Client: The target is a bacterial isochorismatase: MKCLLVIDMQEDYVGDSRNVKMYPYNTKELIDLINEKLLEYTSESVIYIVNRFFWELSRKPKRLVNGLSVISNNVFEKRKASCFSNKQLLAYLQNINARELELVGVDGNYCIKASAIDGVVNGYKILFNESLIGIGNHGKFQKTKNTLQRMGIIFKS

The starting nanobody, numbered sequentially along its chain, is: QVQLQESGGGLVQAGGSLRLSCTYSGQISNIVALGWFRQAPGKERETVATIKVKDGSTQYADAVKGRFTISRDNAKDTVYLEMNSLKPEDTAVYYCASAVRLSGGGIVYNWGQGTQVTVSS

Backbone model:
């Protein structure tokens, strides 16, 4: 089964009230393109990931960004860069016989990179479309992209 | 990179007090938050207290509210944890950590080596 991992598309990082200096994404375009990609997937095969930094002690659920299509209840929280640090996510992916993972969301140099690397280590085929990835530092991303390509990660256009 | 060094741990009787110190150095201008964390044997590391650099706001784990206080001394590049009314369940290795904003939006955590706190009954 091919699954879509929608990573860190939360109000904190891509919402209108975000710290734009820290999160300098073209958020409207990114959301629109991810919504279009979601039309290719079934509800079961779409997984949303939200991030909570260790200093964030509120128990209030992290909100997916306004305007993002939410077509499943498969939402997993992580506190490390890689989403595979959440073992319930790994168990879910195994339960549905996931084999290929397409990664979309933010940031290409951090959570996306770490999750892509761990996805390969866990035996998944990783698919990566740069237009569906928010990248804060494009200069650094060329090095990130080279690293991911050497690991056999497939870049789609 | 940020380097962190904890001190002030030790053995203390239940009901006692300790003050932990953590000196941070290196590329400290991009620190956005500092915190104290603890790890008891066989358990996951957990947040104890945090302080944001921008506005000095603090947050505490429920288990330590009213007993522990985090504070920061900018002149000494030091963050403190005042621990009062200590309980045996506070026994853990205590870690200091920084959250550092990287250019382009990423956040990286840096950790100290830890200091042992043991609370005897």
């Amino acid at each position: 089964m091919k699954c879509l991992l929608v990573i860190d598309m939360q109000e904190d990082y891509v919402g209108d009230s975000r710290n734009v200096k820290m999160y300098p994404y073209n958020t409207k375009e990114l959301i629109d393109l991810i919504n279009e990609k979601l039309l290719e997937y079934t509800s079961e095969s779409v997984i949303y990931i939200v991030n909570r930094f260790f200093w964030e002690l509120s128990r209030k659920p992290k909100r997916l960004v306004n305007g993002l299509s939410v077509i499943s209840n498969n939402v997993f929280e992580k506190r490390k860069a890689s989403c595979f640090s959440n073992k319930q996510l790994l168990a879910y992916l195994q339960n549905i016989n996931a084999r290929e993972l397409e990664l979309v969301g933010v940031d290409g140099n951090y959570c996306i990179k770490a999750s892509a690397i761990d996805g390969v280590v866990n035996g998944y085929k990783i698919l990566f479309n740069e237009s569906l990835i928010g990248i804060g530092n494009h200069g650094k991303f060329q090095k990130t992209k080279n690293t991911l390509q050497r690991m056999g990660i497939i870049f789609k256009s | 990179q940020v380097q962190l060094q904890e001190s002030g741990g030790g053995l203390v009787q239940a009901g006692g007090s300790l003050r932990l110190s953590c000196t941070y150095s290196g590329q400290i201008s991009n620190i956005v938050a500092l915190g104290w964390f603890r790890q008891a044997p066989g358990k996951e590391r957990e947040t104890v207290a945090t302080i944001k650099v921008k506005d000095g706001s603090t947050q505490y784990a429920d288990a330590v509210k009213g007993r522990f206080t985090i504070s920061r001394d900018n002149a000494k590049d030091t963050v403190y944890l005042e621990m009062n009314s200590l309980k045996p369940e506070d026994t853990a290795v205590y870690y200091c950590a920084s959250a550092v904003r990287l250019s382009g939006g990423g956040i990286v955590y840096n950790w100290g080596q830890g200091t042992q706190v043991t609370v005897s009954s």

Consultant: All structures and effects on binding here are computed by a model, not measured.

Client: What does the swap Y109Q in the binder's CDR3 do?

Consultant: Tyr109 has no contacts to describe, since the starting design has no reliable placement on the target. The variant is disfavored by the calculation. It also lacks a clear pose, so contacts cannot explain why, and the starting design remains the parent sequence.

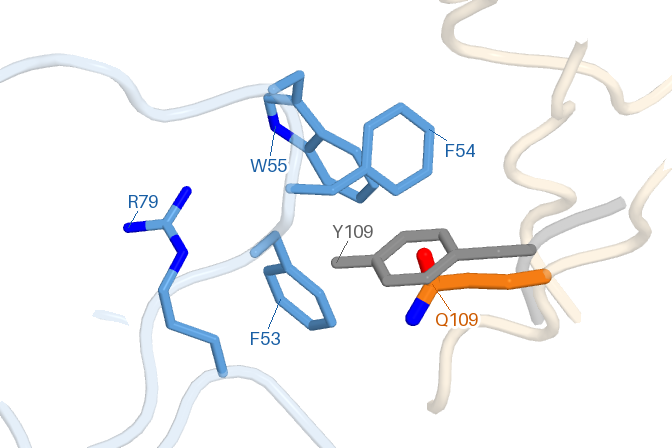
Y109Q near target Phe53, Phe54, Trp55 and Arg79, with the old side chain gray, the new one orange and target residues blue. In every panel, a dashed line is a polar contact in that particular model; a bond that most other predictions lack is treated as absent in the text.

Client: And L102V, in the same loop?

Consultant: Leu102 likewise has no known partner. The calculation is about neutral on this smaller side chain. Placement stays uncertain, and leucine is kept.

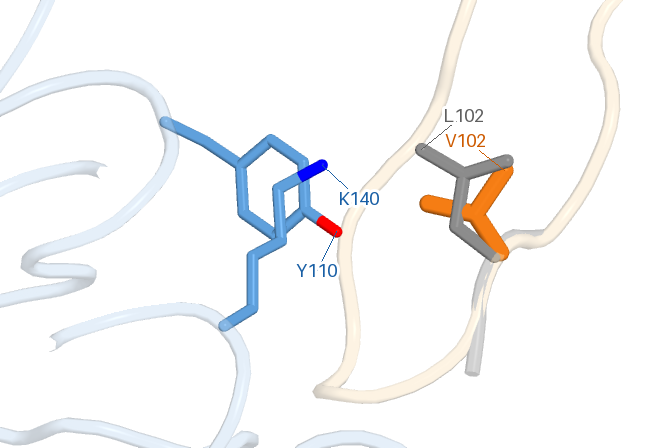
L102V with target Tyr110 and Lys140.

Client: What about T50Y in CDR2, with G105V and Y109W in CDR3?

Consultant: None of the old residues has a dependable contact. This variant is favored and becomes the parent sequence, now with a defined pose. Binder Tyr50 rests against target Leu57, and Trp109 against target Trp55. Val105 makes a backbone hydrogen bond to target Tyr23 and lies against the target's Phe53 and Tyr110. Larger nonpolar surfaces plausibly suit these aromatic-rich loops, though no single swap can take the credit.

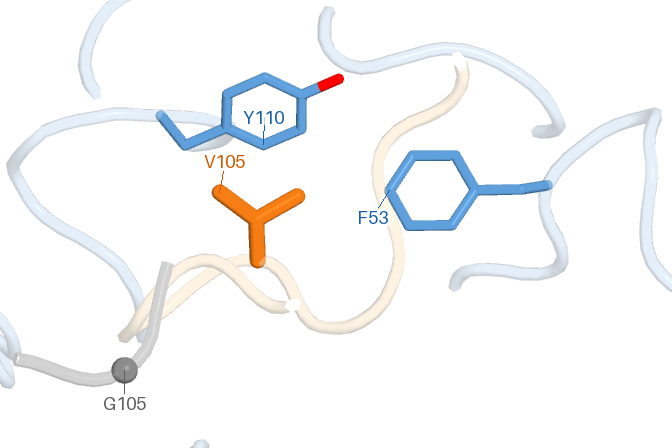
G105V with target Phe53 and Tyr110, the old binder laid onto the new pose.

Client: How does G104Y fare?

Consultant: Gly104 in CDR3 shares a backbone-to-backbone hydrogen bond with target Met22. The calculation strongly disfavors tyrosine, and the binder no longer settles reliably. Such a close backbone approach may need glycine's small size or flexibility.

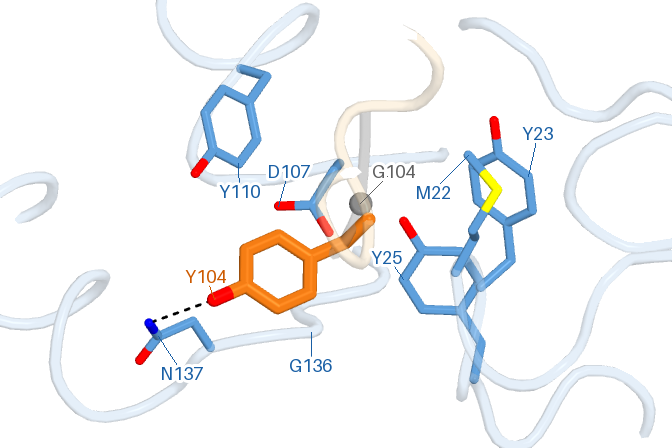
G104Y among target Met22, Tyr23, Asp107 and Tyr110.

Client: Suppose Y50G, G106F and I107L come together?

Consultant: Tyr50 contacts target Leu57. In CDR3, Gly106 grazes target Met22 and Tyr23, while Ile107 brushes Met22 and Trp55. The combination is heavily disfavored and has no trustworthy pose. Losing the tyrosine ring or crowding CDR3 could each contribute.

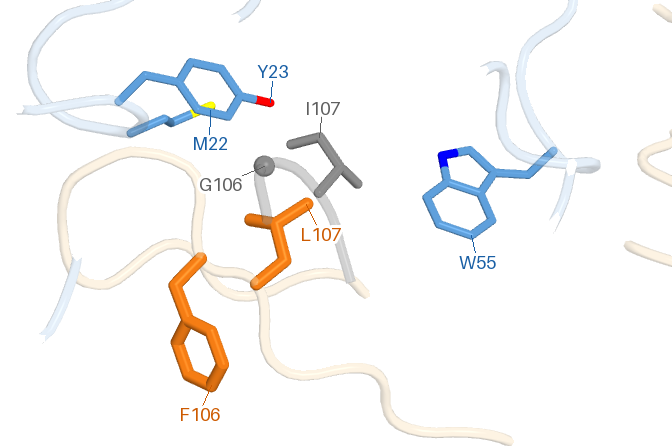
G106F and I107L with target Met22, Tyr23 and Trp55, the variant laid onto the earlier pose.

Client: And R101K, G104D and I107L?

Consultant: All three old CDR3 residues meet target Met22: Arg101 by packing, Gly104 through its backbone, and Ile107 only lightly. The calculation disfavors this variant by a wide margin, and its placement is unclear. Losing Gly104 is a reasonable suspect given G104Y, but the effects cannot be separated.

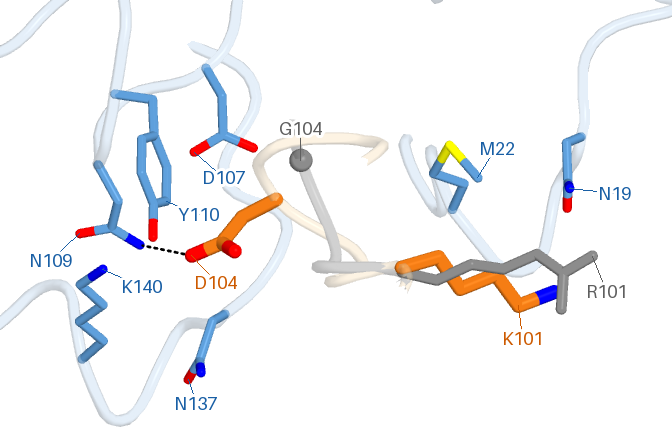
G104D and R101K with target Asn19, Met22, Asp107 and Tyr110.

Client: What happens with Y50H, R101N and I107Y?

Consultant: Tyr50 leans on target Leu57 and Arg101 on Met22, while Ile107 skims Met22 and Trp55. The set is disfavored, so the parent sequence stands. His50 hydrogen-bonds to the backbone of target Trp55, Asn101 still meets Met22, and Tyr107 lies against Trp55. Binder Ser103 gains a hydrogen bond to Met22's backbone, but framework Thr47 loses its own to Trp55's. The new polar contacts may not repay what is lost.

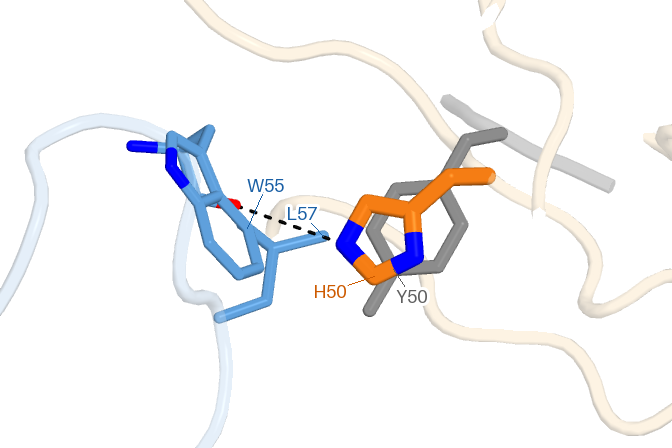
Y50H with target Trp55 and Leu57.

Client: What does G106F do alone?

Consultant: Gly106 has only glancing contact with target Met22 and Tyr23. Phenylalanine is strongly disfavored by the calculation, leaving no dependable pose. Light contact need not mean spare room: the loop may need glycine to turn here. This swap could by itself account for the earlier result with Y50G and I107L.

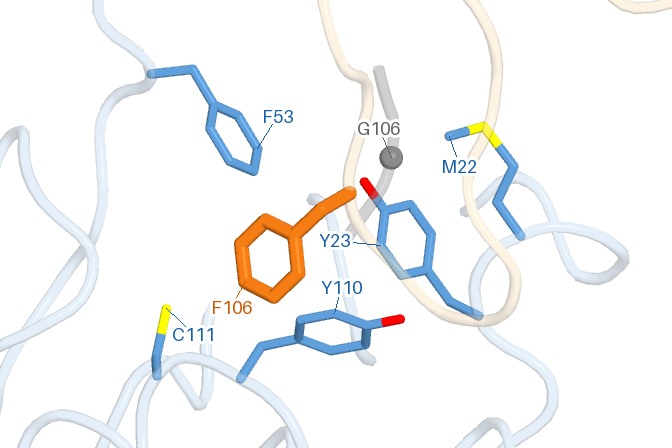
G106F among target Met22, Tyr23, Phe53 and Tyr110.

Client: And I107Y alone?

Consultant: Ile107 just reaches target Met22 and Trp55. The calculation shows no real preference, and isoleucine stays. Tyr107 sits more fully against both, so a ring seems to fit, although the added contact brings no clear predicted gain.

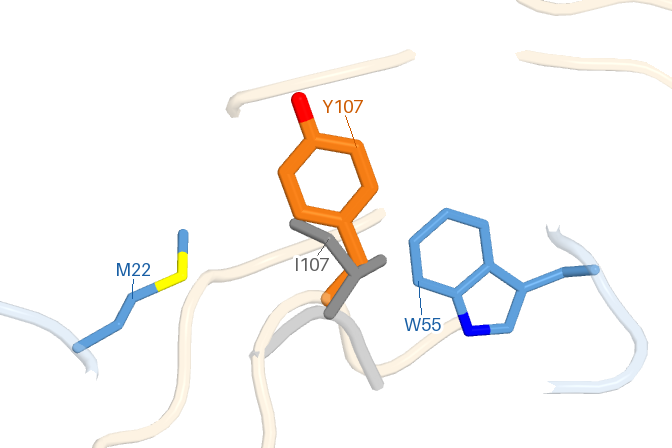
I107Y with target Met22 and Trp55.

Client: How about R101I?

Consultant: Arg101 lies against target Met22. Isoleucine is strongly favored and enters the parent sequence. It keeps that contact, and binder Ile107 now packs against Met22 as well. A compact, uncharged side chain probably suits the greasy methionine better and lets the loop close around it.

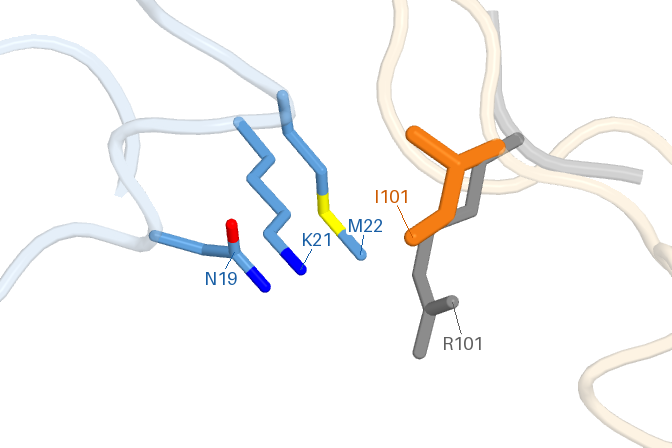
R101I with target Asn19, Lys21 and Met22.

Client: What if that position changes again, with I101F?

Consultant: Ile101 sits against target Met22. The calculation comes down heavily against the swap. Phe101 still touches Met22, but binder Ile107 loses its packing there. Being hydrophobic is apparently not enough, and the larger ring may push its neighbor away.

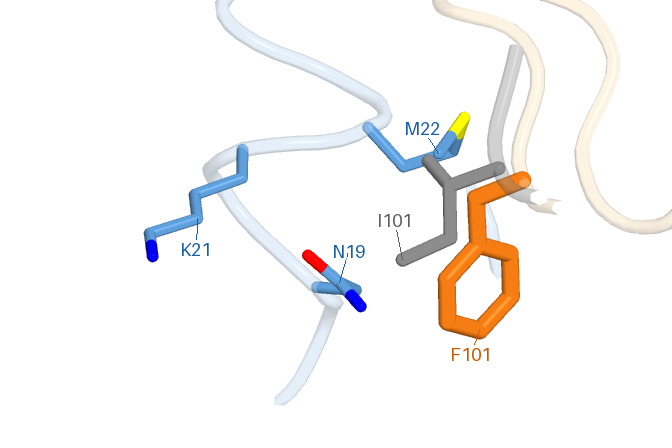
I101F with target Asn19, Lys21 and Met22.

Client: And W109Q?

Consultant: Trp109 rests on target Trp55. Glutamine is sharply disfavored, and the pose becomes uncertain. Together with Y109Q, this suggests the position needs a broad aromatic surface that a polar amide cannot supply.

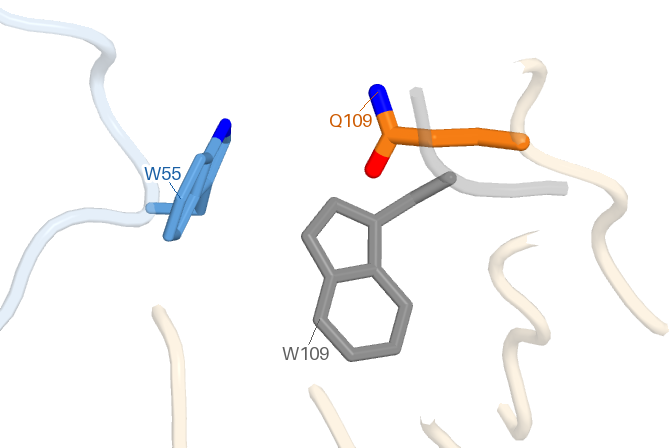
W109Q with target Trp55, the variant laid onto the earlier pose.

Client: What comes of I101D?

Consultant: Ile101 shares target Met22 with binder Ile107. This swap is strongly disfavored by the calculation. Asp101 stays against Met22, but packing is lost between Ile107 and Met22 and between binder Val105 and target Phe53. A short, charged side chain beside methionine likely unsettles the wider loop.

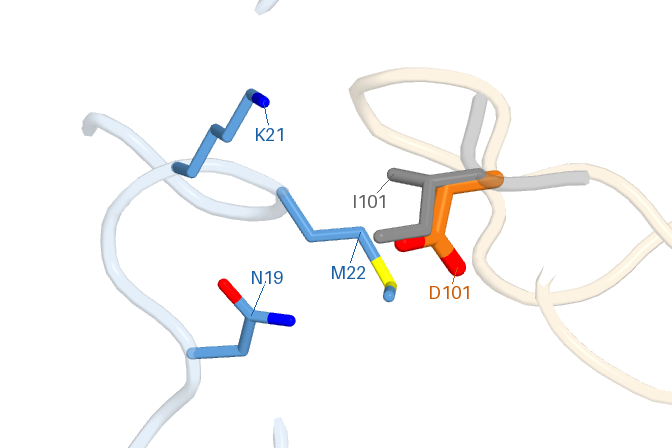
I101D with target Asn19, Lys21 and Met22.

Client: How does G104I compare with the parent sequence?

Consultant: Gly104 supplies a backbone hydrogen bond to target Met22. Isoleucine is heavily disfavored, with no clear placement. Since aliphatic and aromatic replacements fare alike, the trouble is probably the loss of glycine itself.

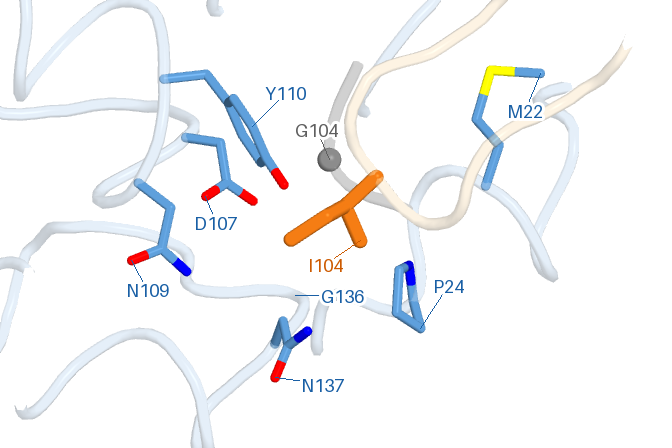
G104I among target Met22, Pro24, Asp107 and Tyr110.

Client: And Y50T, G104F and I107Y together?

Consultant: Tyr50 contacts target Leu57, Gly104 bonds to Met22, and Ile107 nestles against Met22 and Trp55. The calculation strongly disfavors the variant and yields no reliable pose. Replacing Gly104 is the likeliest cause, though removing Tyr50 may add to it.

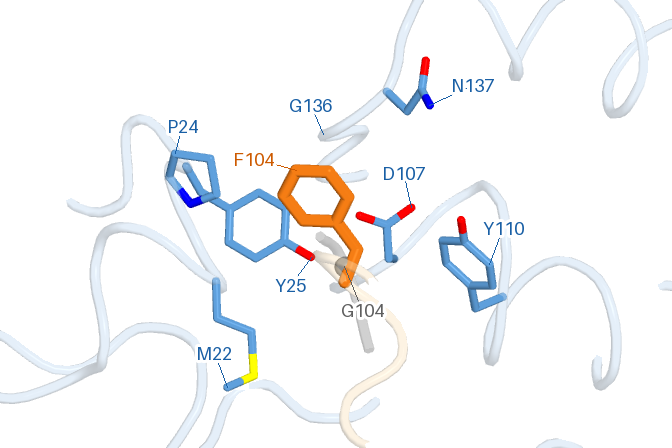
G104F among target Met22, Pro24, Tyr25 and Tyr110.

Client: What about L102W, S103R and V105M, all in CDR3?

Consultant: Leu102 lies against target Tyr110, and Ser103 grazes target Lys21, Met22, Pro24, Tyr110 and Gly136. Val105 bonds to Tyr23 and contacts Phe53 and Tyr110. The variant is neither favored nor disfavored, and is not carried forward. Arg103 now presses on Pro24 and Gly136, but Trp102 only brushes Met22 and Tyr110, and Met105 retains just Tyr110. Gains and losses may cancel.

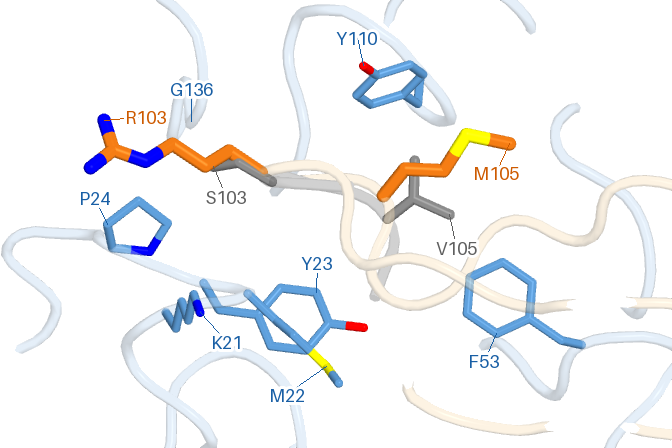
S103R and V105M with target Tyr23, Pro24, Phe53, Tyr110 and Gly136.

Client: And A99G?

Consultant: Ala99, near the base of CDR3, has no consistent contact with the target. The calculation favors glycine, which joins the parent sequence. Gly99 has no lasting contact either, but binder Tyr50 now also packs against target Trp55. The effect seems indirect, perhaps through added room or flexibility.

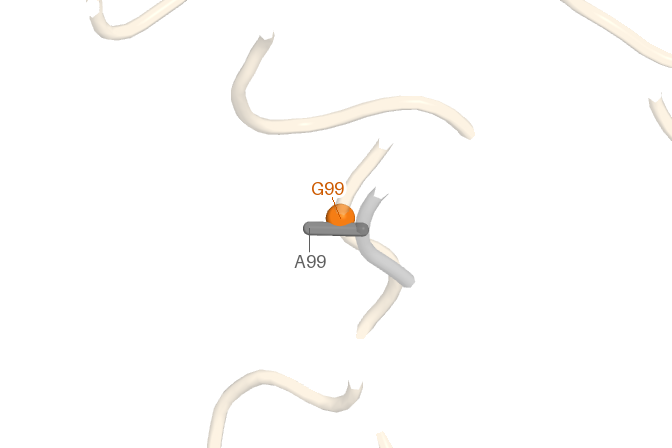
A99G, with no target residue close enough to be drawn.

Client: Which design comes out best overall?

Consultant: The one carrying T50Y, A99G, R101I, G105V and Y109W. It is strongly favored over the start, and its interface is confidently predicted: QVQLQESGGGLVQAGGSLRLSCTYSGQISNIVALGWFRQAPGKERETVAYIKVKDGSTQYADAVKGRFTISRDNAKDTVYLEMNSLKPEDTAVYYCASGVILSGVGIVWNWGQGTQVTVSS

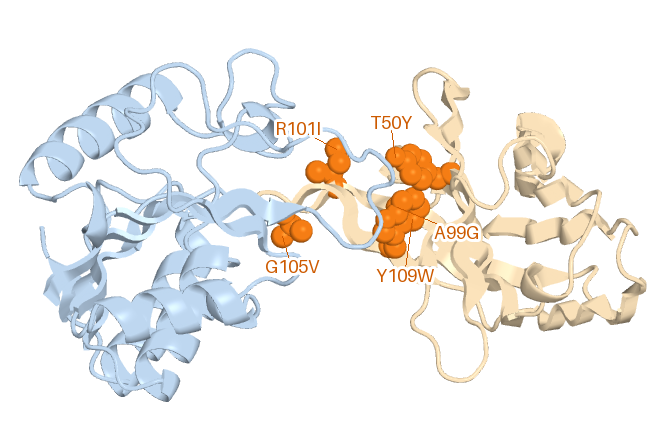
The whole final complex, target pale blue and binder pale orange, with side chains that differ from the start as orange spheres.

Client: So what does this target want from a binder?

Consultant: The predictions favor nonpolar packing against its loops, supported by backbone hydrogen bonds. Around target Met22, that means a compact hydrophobe, Ile101, alongside Ile107, with Gly104 bonding to the backbone. Binder Val105 bonds to target Tyr23 and covers Phe53, sharing target Tyr110 with binder Leu102.

Around target Phe54, Trp55 and Leu57, the favored surface is largely aromatic: binder Trp109 and Tyr50, plus framework Phe37 and Trp111. Framework Thr47 bonds to Trp55's backbone, and binder Asp62 forms a salt bridge with target Arg59, though no variant tests these framework positions. Glycine is also preferred to alanine at binder position 99.

The predictions argue against replacing the binder's Gly104, adding bulk at 106, putting phenylalanine or aspartate at 101, or trading the ring at 109 for glutamine.